Q: The target is a YCII-related domain-containing protein from Gammaproteobacteria, possibly one domain of it: MAQFLMIMLEGDSVGDWATYVNSLAEQGRLRGGSSLGNGIRLTKGNADQPCNATGFIRVEASSLEDARSLLRGNPLFEGGGVIELLEELPG

The starting antibody Fv, numbered sequentially along each chain: VH: EVQLQQSGTVLARPGASVKMSCEASGYSIRSYEFHWVKQRPGQGLEWIGAINPKNGKTSYIQKFKGKAKLTAVTSTTSVYMELSSLTNEDSAVYYCTLADYFRQEIYWGQGTLVTVSA VL: EIVLTQSPVTLSVTPGDSVSLSCRASRDVRRGLHWFQQTSHESPRLLIKYADQLDSGIPSRFSGSGSGTDFTLSINSVETEDFGMYFCQQFKTKPYTFGGGTKLEIK

This is the structural model for those sequences.
């Protein structure tokens, strides 16, 4: 089992975040997360750009494909929003 | 960190209404839900209801339907609870809480004391 | 509505004792249960989330266990700041509900 980050970018949400996150906890897959506030994207010599990330949820899964299946019911994903799903490599 | 600031103490007469507020600071509202909780002196906690300030969706426990009304202001740093037809049974501290589903945290305001007396 | 029954209602102990507090749900809530602590006249705070996960900043002497309908909060070696009220809350199904609370008091 490995850990994966679901990074929620902006978009419309469908459904209920409480229901989704509770279902991850009930499956024993929930491993933390955080809400992200206003952010900026910085490139030396360029104007600041807005950052789209709104938060992340950490999940435990056996593979990227298994982690992908955990997006079922995610309100942002089901609303057509953008999720970046990345393996968090062990140290 | 996240701070929830609630409005001040209310002294009211039976039959009146009161509207109290809860303001979150230090946070952008993305996946939060505000909840309200009643605690009479020396007693336990009673869940009143919840509001999703992004879409205005509410839910209430049956005891408080028609008694409490939850509202939110545009884009969601403040929510309100109005209690109507006040009686002595409404004298309590009322807490707002903020559920952050990404962080898996619950934050509590300092409470608003409501005292109803003839 | 799901009823949560906490026991005992009051628990009198000496600092250094270890204790267990019970919360029983009228229906299966799986792991949808939090524990809150309320000391003094302050607002409650989250102690244990999802039945057994320690919230950030909570001392390791606290632990939670259980799923379904029977849940336990344990305090290993009670300290003086631990005296106060402890509440369980289910969040499996709205409306959410709280238990009646357990008062942990000094002997």
């Amino acid at each position: 089992m490995a850990q994966f980050l679901m990074i929620m970018l902006e978009g419309d949400s469908v459904g209920d975040w409480a229901t989704y996150v509770n279902s991850l906890a009930e499956q024993g897959r929930l491993r933390g997360g955080s809400s992200l506030g206003n952010g900026i994207r910085l490139t030396k010599g360029n104007a600041d750009q807005p950052c789209n990330a709104t938060g992340f949820i950490r999940v435990e899964a056996s593979s990227l494909e298994d982690a992908r299946s955990l997006l079922r019911g995610n309100p942002l994903f089901e609303g057509g929003g953008v999720i970046e799903l990345l393996e968090e490599l062990p140290g | 960190e996240v701070q929830l600031q609630q409005s001040g103490t209310v002294l009211a007469r039976p039959g009146a209404s009161v509207k109290m507020s809860c303001e979150a600071s230090g946070y952008s509202i993305r996946s939060y839900e505000f909840h309200w909780v009643k605690q009479r002196p020396g007693q336990g906690l009673e869940w009143i209801g919840a509001i999703n300030p992004k879409n205005g969706k509410t839910s209430y426990i049956q005891k408080f339907k028609g008694k409490a009304k939850l509202t939110a202001v545009t884009s969601t740093t403040s929510v309100y609870m109005e209690l109507s037809s006040l009686t002595n049974e409404d004298s309590a501290v009322y807490y707002c809480t903020l559920a952050d589903y990404f962080r898996q945290e619950i934050y509590w305001g300092q409470g608003t004391l409501v005292t109803v007396s003839a | 509505e799901i009823v949560l029954t906490q026991s005992p209602v009051t628990l009198s102990v000496t600092p250094g004792d270890s204790v267990s507090l019970s919360c029983r749900a009228s229906r299966d809530v799986r792991r949808g249960l939090h524990w809150f602590q309320q000391t003094s006249h302050e607002s409650p705070r989250l102690l244990i989330k999802y039945a057994d996960q320690l919230d950030s900043g909570i001392p390791s002497r606290f632990s939670g266990s259980g799923s379904g309908t029977d849940f336990t909060l344990s305090i290993n070696s009670v300290e003086t700041e631990d005296f106060g009220m402890y509440f369980c809350q289910q969040f499996k199904t709205k409306p959410y509900t709280f238990g009646g609370g357990t008062k942990l008091e000094i002997k």

A: All structures and binding outcomes here come from computation, not from experiment.

Q: What do heavy-chain S28T and R30L do?

A: Together they are predicted to be harmless, with no clear gain, so the starting design remains the incumbent. In CDR-H1, leucine rests against target T54 as arginine did, and threonine gives up only a glancing touch on target G37.

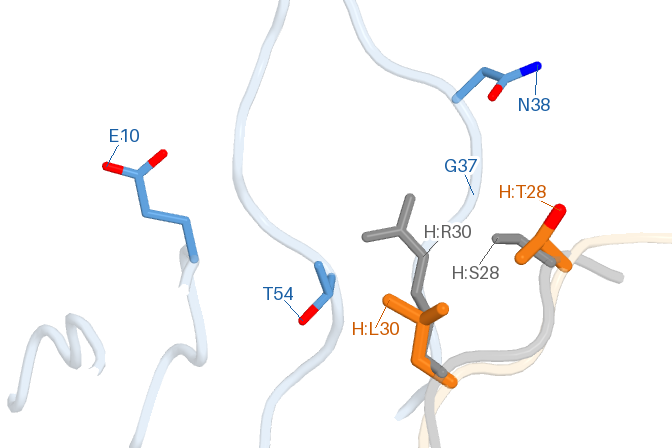
Heavy-chain S28T and R30L near target E10, G37, N38 and T54, with old side chains gray, new ones orange and target residues blue. The close-ups each come from a single predicted structure, whose polar contacts are dashed; the text counts only contacts that most of the models share.

Q: What about heavy-chain R30L with Q104N?

A: The variant is predicted to bind far worse. Heavy-chain Q104, in CDR-H3, lies against target L30 and G32 and hydrogen-bonds to the G32 backbone. Asparagine, one carbon shorter, loses that bond and only grazes the site. Since R30L was tolerated before, Q104N is the likelier cause.

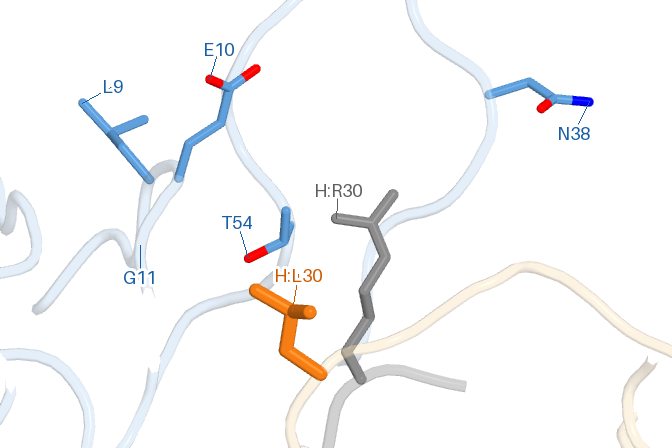
Heavy-chain R30L near target E10, G11 and T54.

Q: And heavy-chain Y32L with light-chain Y50P?

A: A large predicted loss, with no reliable placement of the antibody. Heavy-chain Y32 had no stable target contact, whereas light-chain Y50, in CDR-L2, covered target N22, A25 and L30. Proline probably cannot fill in for that broad ring, though either replacement could disturb its loop.

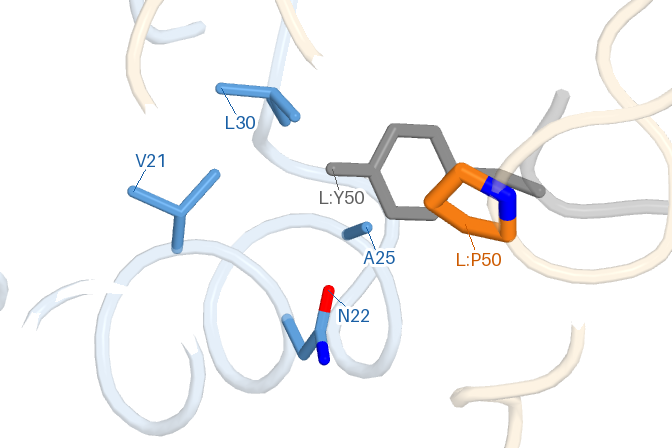
Light-chain Y50P beside target V21, N22, A25 and L30.

Q: How do light-chain R30S and K94R fare?

A: The pair is computed to be favorable and becomes the incumbent. Serine in CDR-L1 still touches target E26 but gives up arginine's salt bridge, while light-chain K92 forms one with that glutamate. In CDR-L3, R94 brushes target A18, where lysine had no lasting contact. These small shifts do not clearly explain the gain.

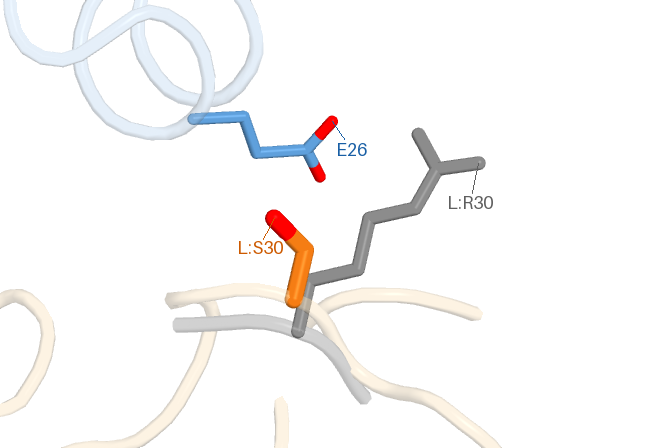
Light-chain R30S beside target E26.

Q: What comes of heavy-chain R30F with light-chain F91W?

A: This variant is predicted to bind better, and both replacements are carried forward. Phenylalanine stays against target T54, giving up a salt bridge that arginine makes to target E10 in the incumbent. Tryptophan keeps position 91's backbone hydrogen bond to target N22, with less packing there. An aromatic face may suit the strand surface at T54, but neither replacement can be credited alone.

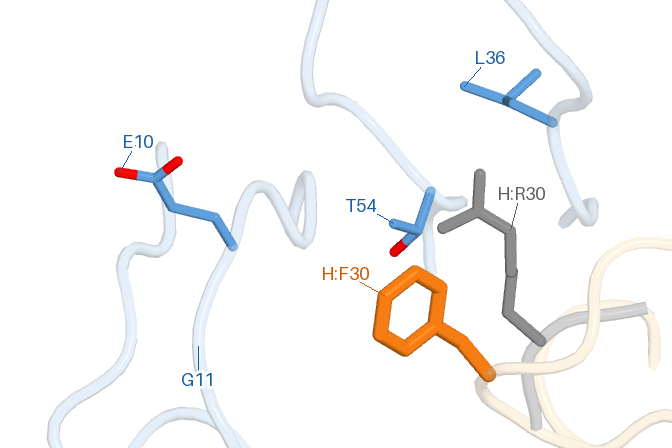
Heavy-chain R30F near target E10, G11, L36 and T54.

Q: And heavy-chain F30I with light-chain R94K?

A: These are predicted to be harmful. Isoleucine only skims target T54, where the ring sat snugly. Light-chain R94 makes a salt bridge to target D16 in the incumbent, and lysine hardly reaches that residue. Arginine's longer, broader charged end may matter more than charge alone.

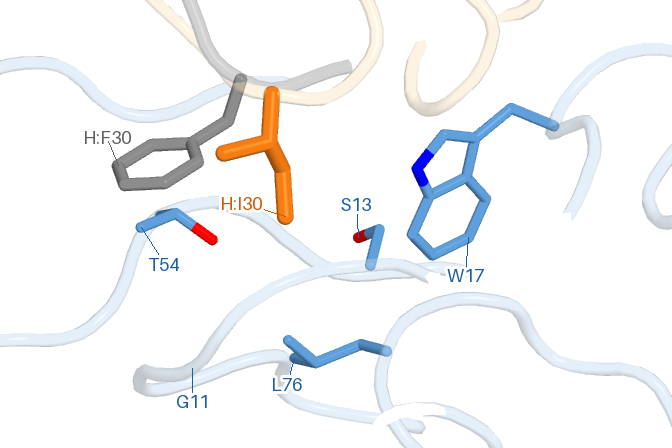
Heavy-chain F30I near target G11, W17 and T54.

Q: What about heavy-chain F30H and Q104R?

A: The combination is computed to be unfavorable. Histidine maintains contact with target T54, although heavy-chain F102 loses its own. Arginine lies against target V21 and L30 but lacks the hydrogen bond to the target G32 backbone, a plausible cost.

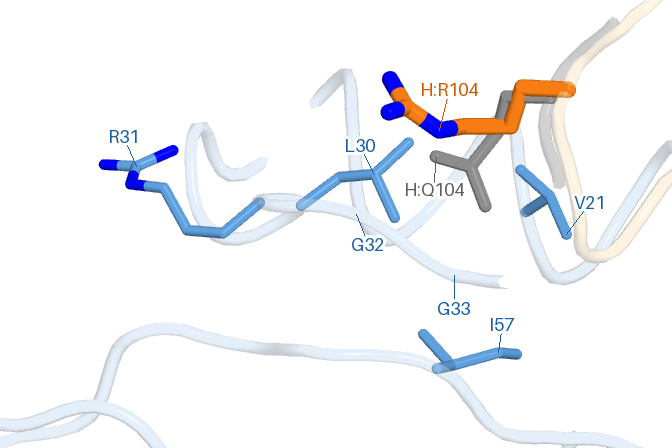
Heavy-chain Q104R near target V21, L30, G32 and I57.

Q: How do heavy-chain Y101R and F102A fare?

A: Predicted binding is far worse, and no dependable pose emerges. In CDR-H3, Y101 rested on target helix residues W17 and A18. F102 nestled among target M8, W17, S35, T54, G55 and I57, its backbone hydrogen-bonded to that of target S34. Removing both rings probably strips out the hydrophobic core of the interface.

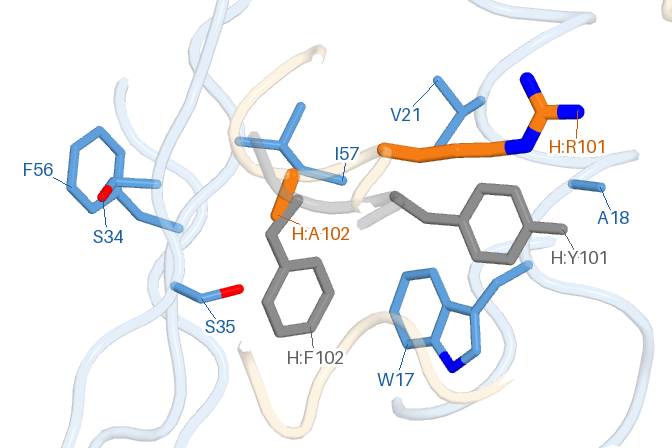
Heavy-chain Y101R and F102A, laid onto the earlier design's pose, near target W17, A18, S34, S35 and I57.

Q: What do light-chain G32D and K92S do?

A: They are predicted to be very harmful. Serine loses lysine's packing and salt bridge with target E26. Glycine lightly touched target N22, while aspartate finds no stable partner. Removing a positive charge and adding a negative one likely suits this acidic stretch of helix poorly.

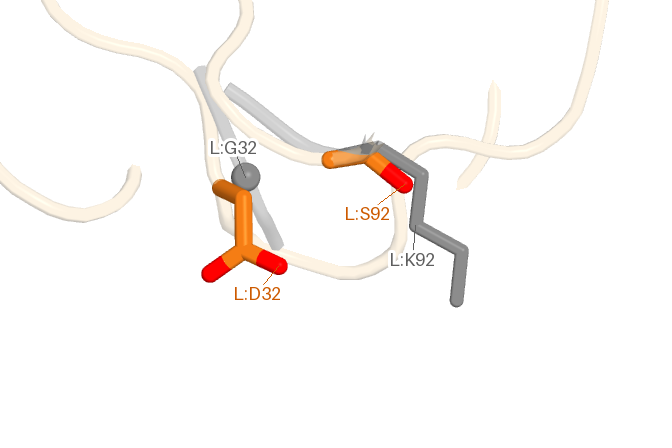
Light-chain G32D and K92S, with the old binder laid onto the new pose and no target residue close enough to draw.

Q: And heavy-chain S31G with light-chain Y96R?

A: The result is a large predicted loss. Heavy-chain position 31 trades a faint touch on target S35 for one on W17. Light-chain Y96 grazed target D16 and A18, and arginine holds neither. Packing also disappears between heavy-chain F102 and target T54, and between light-chain Y50 and target N22, so the replaced residues may support the surrounding loops.

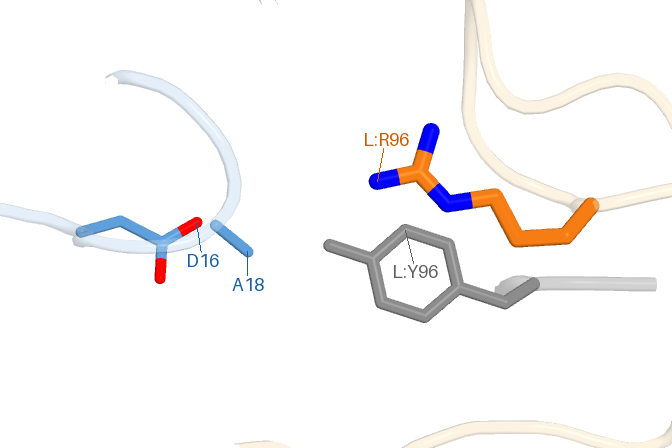
Light-chain Y96R near target D16 and A18.

Q: What about light-chain R31D with R94N?

A: This pair is computed to be strongly unfavorable. Asparagine loses the salt bridge to target D16. Aspartate replaces an arginine that skimmed target A25 and E26, keeping only the touch on A25, and light-chain K92 stops packing against E26. Both replacements remove positive charge near target acids, which probably hurts.

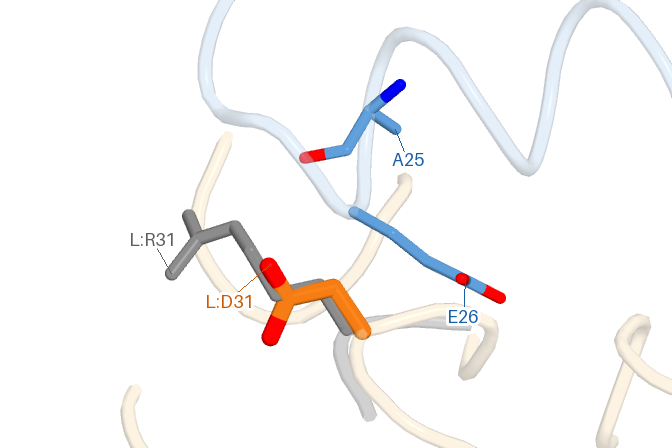
Light-chain R31D beside target A25 and E26.

Q: How do heavy-chain D100R and Y101I fare?

A: The variant is predicted to bind much worse. Arginine loses aspartate's hydrogen bond to target S35. Isoleucine still meets target W17 and A18 and adds V21, but heavy-chain F102 shifts from target S35, T54 and G55 toward V21 and S34. The new contacts apparently cannot make up for unseating that ring.

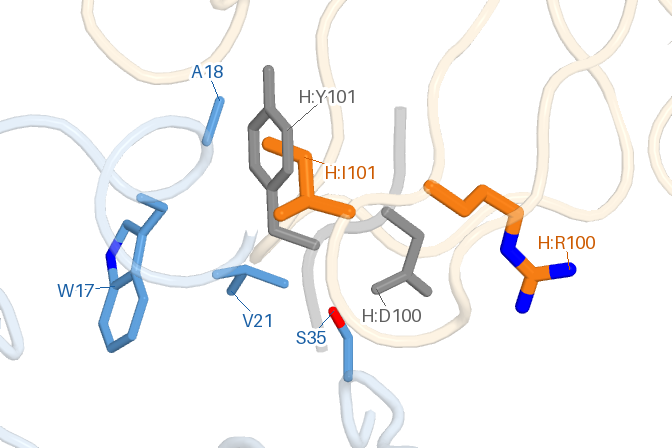
Heavy-chain D100R and Y101I near target W17, A18, V21 and S35.

Q: And heavy-chain Q104M with light-chain R94K?

A: Another large predicted loss. Methionine preserves the packing on target L30 and G32 but has no amide to hydrogen-bond with the backbone. Lysine again fails to form the bridge to target D16. Both missing polar links may contribute.

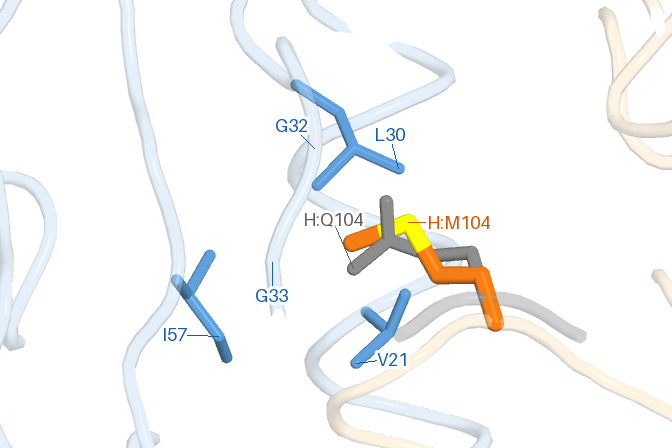
Heavy-chain Q104M near target V21, L30, G32 and I57.

Q: What comes of heavy-chain E105R with light-chain G32L?

A: A predicted gain, making this the incumbent. Leucine packs against target N22 and E26, where glycine only brushed N22. Nearby, light-chain R31 settles onto target A25, and light-chain Y50 swaps packing on N22 for a hydrogen bond. Heavy-chain R103 loses its hydrogen bond to target S34. Leucine plausibly fills a gap beside the helix. Heavy-chain position 105 has no stable target contact either way, though its charge reversal could also help.

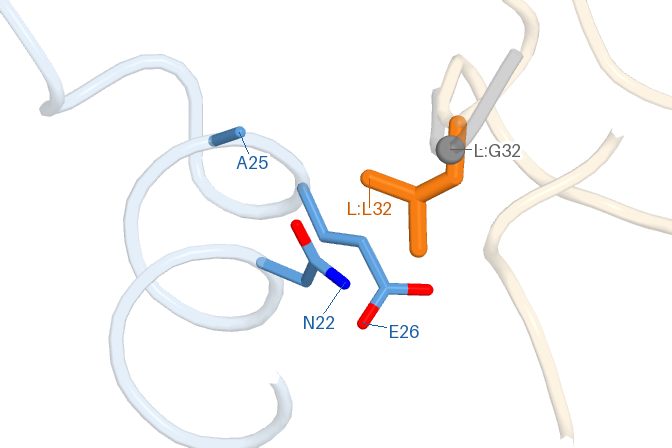
Light-chain G32L beside target N22, A25 and E26.

Q: What about heavy-chain S28Y and Q104I?

A: They are computed to be highly unfavorable, so the incumbent stays. Tyrosine merely grazes target L36, as serine did, plus G37 and N38. Isoleucine retains target L30 but loses both packing and the hydrogen bond at target G32. A new backbone bond between heavy-chain F102 and target G33 does not appear to compensate.

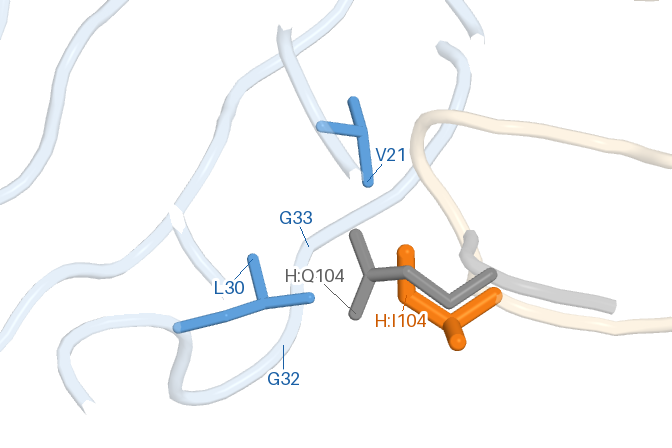
Heavy-chain Q104I near target V21, L30, G32 and G33.

Q: Which design is best overall?

A: The one carrying heavy-chain R30F and E105R with light-chain R30S, G32L, F91W and K94R. It is predicted to bind far better than the start, with a confidently modelled interface: VH: EVQLQQSGTVLARPGASVKMSCEASGYSIFSYEFHWVKQRPGQGLEWIGAINPKNGKTSYIQKFKGKAKLTAVTSTTSVYMELSSLTNEDSAVYYCTLADYFRQRIYWGQGTLVTVSA VL: EIVLTQSPVTLSVTPGDSVSLSCRASRDVSRLLHWFQQTSHESPRLLIKYADQLDSGIPSRFSGSGSGTDFTLSINSVETEDFGMYFCQQWKTRPYTFGGGTKLEIK

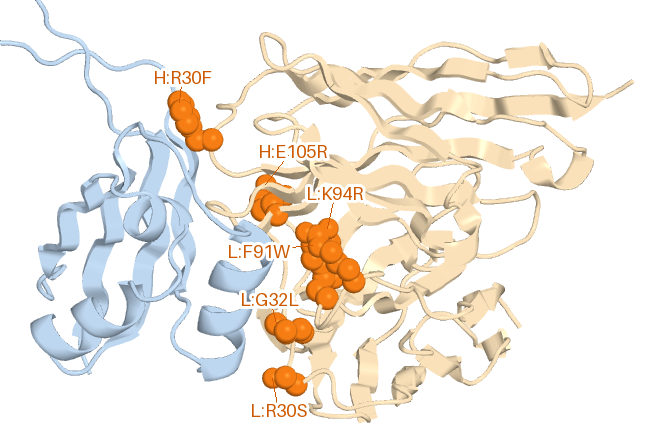
The final complex, with the target pale blue, the binder pale orange and side chains that differ from the start as orange spheres.

Q: What does this target want from a binder?

A: The predictions favor an aromatic core in CDR-H3, with heavy-chain F102 between target W17 and the strands, Y101 on the helix, and D100 hydrogen-bonding to target S35. Heavy-chain 104 appears to need glutamine's reach and amide: every variant replacing it loses the bond to the target G32 backbone and is predicted to bind worse. At heavy-chain 30, phenylalanine against target E10 and T54 is part of the best combination.

On the light chain, they favor Y50 and a hydrophobic L32 along the helix around target N22, with the backbone of W91 bonded to that asparagine. Positive side chains suit the target's acids, with K92 facing E26 and R94 facing D16, although light-chain 30 can do without its charge.

The predictions argue against removing the central rings, placing aspartate near target E26, or substituting lysine or asparagine for light-chain R94. Because the replacements come in pairs, each single-position preference remains an inference.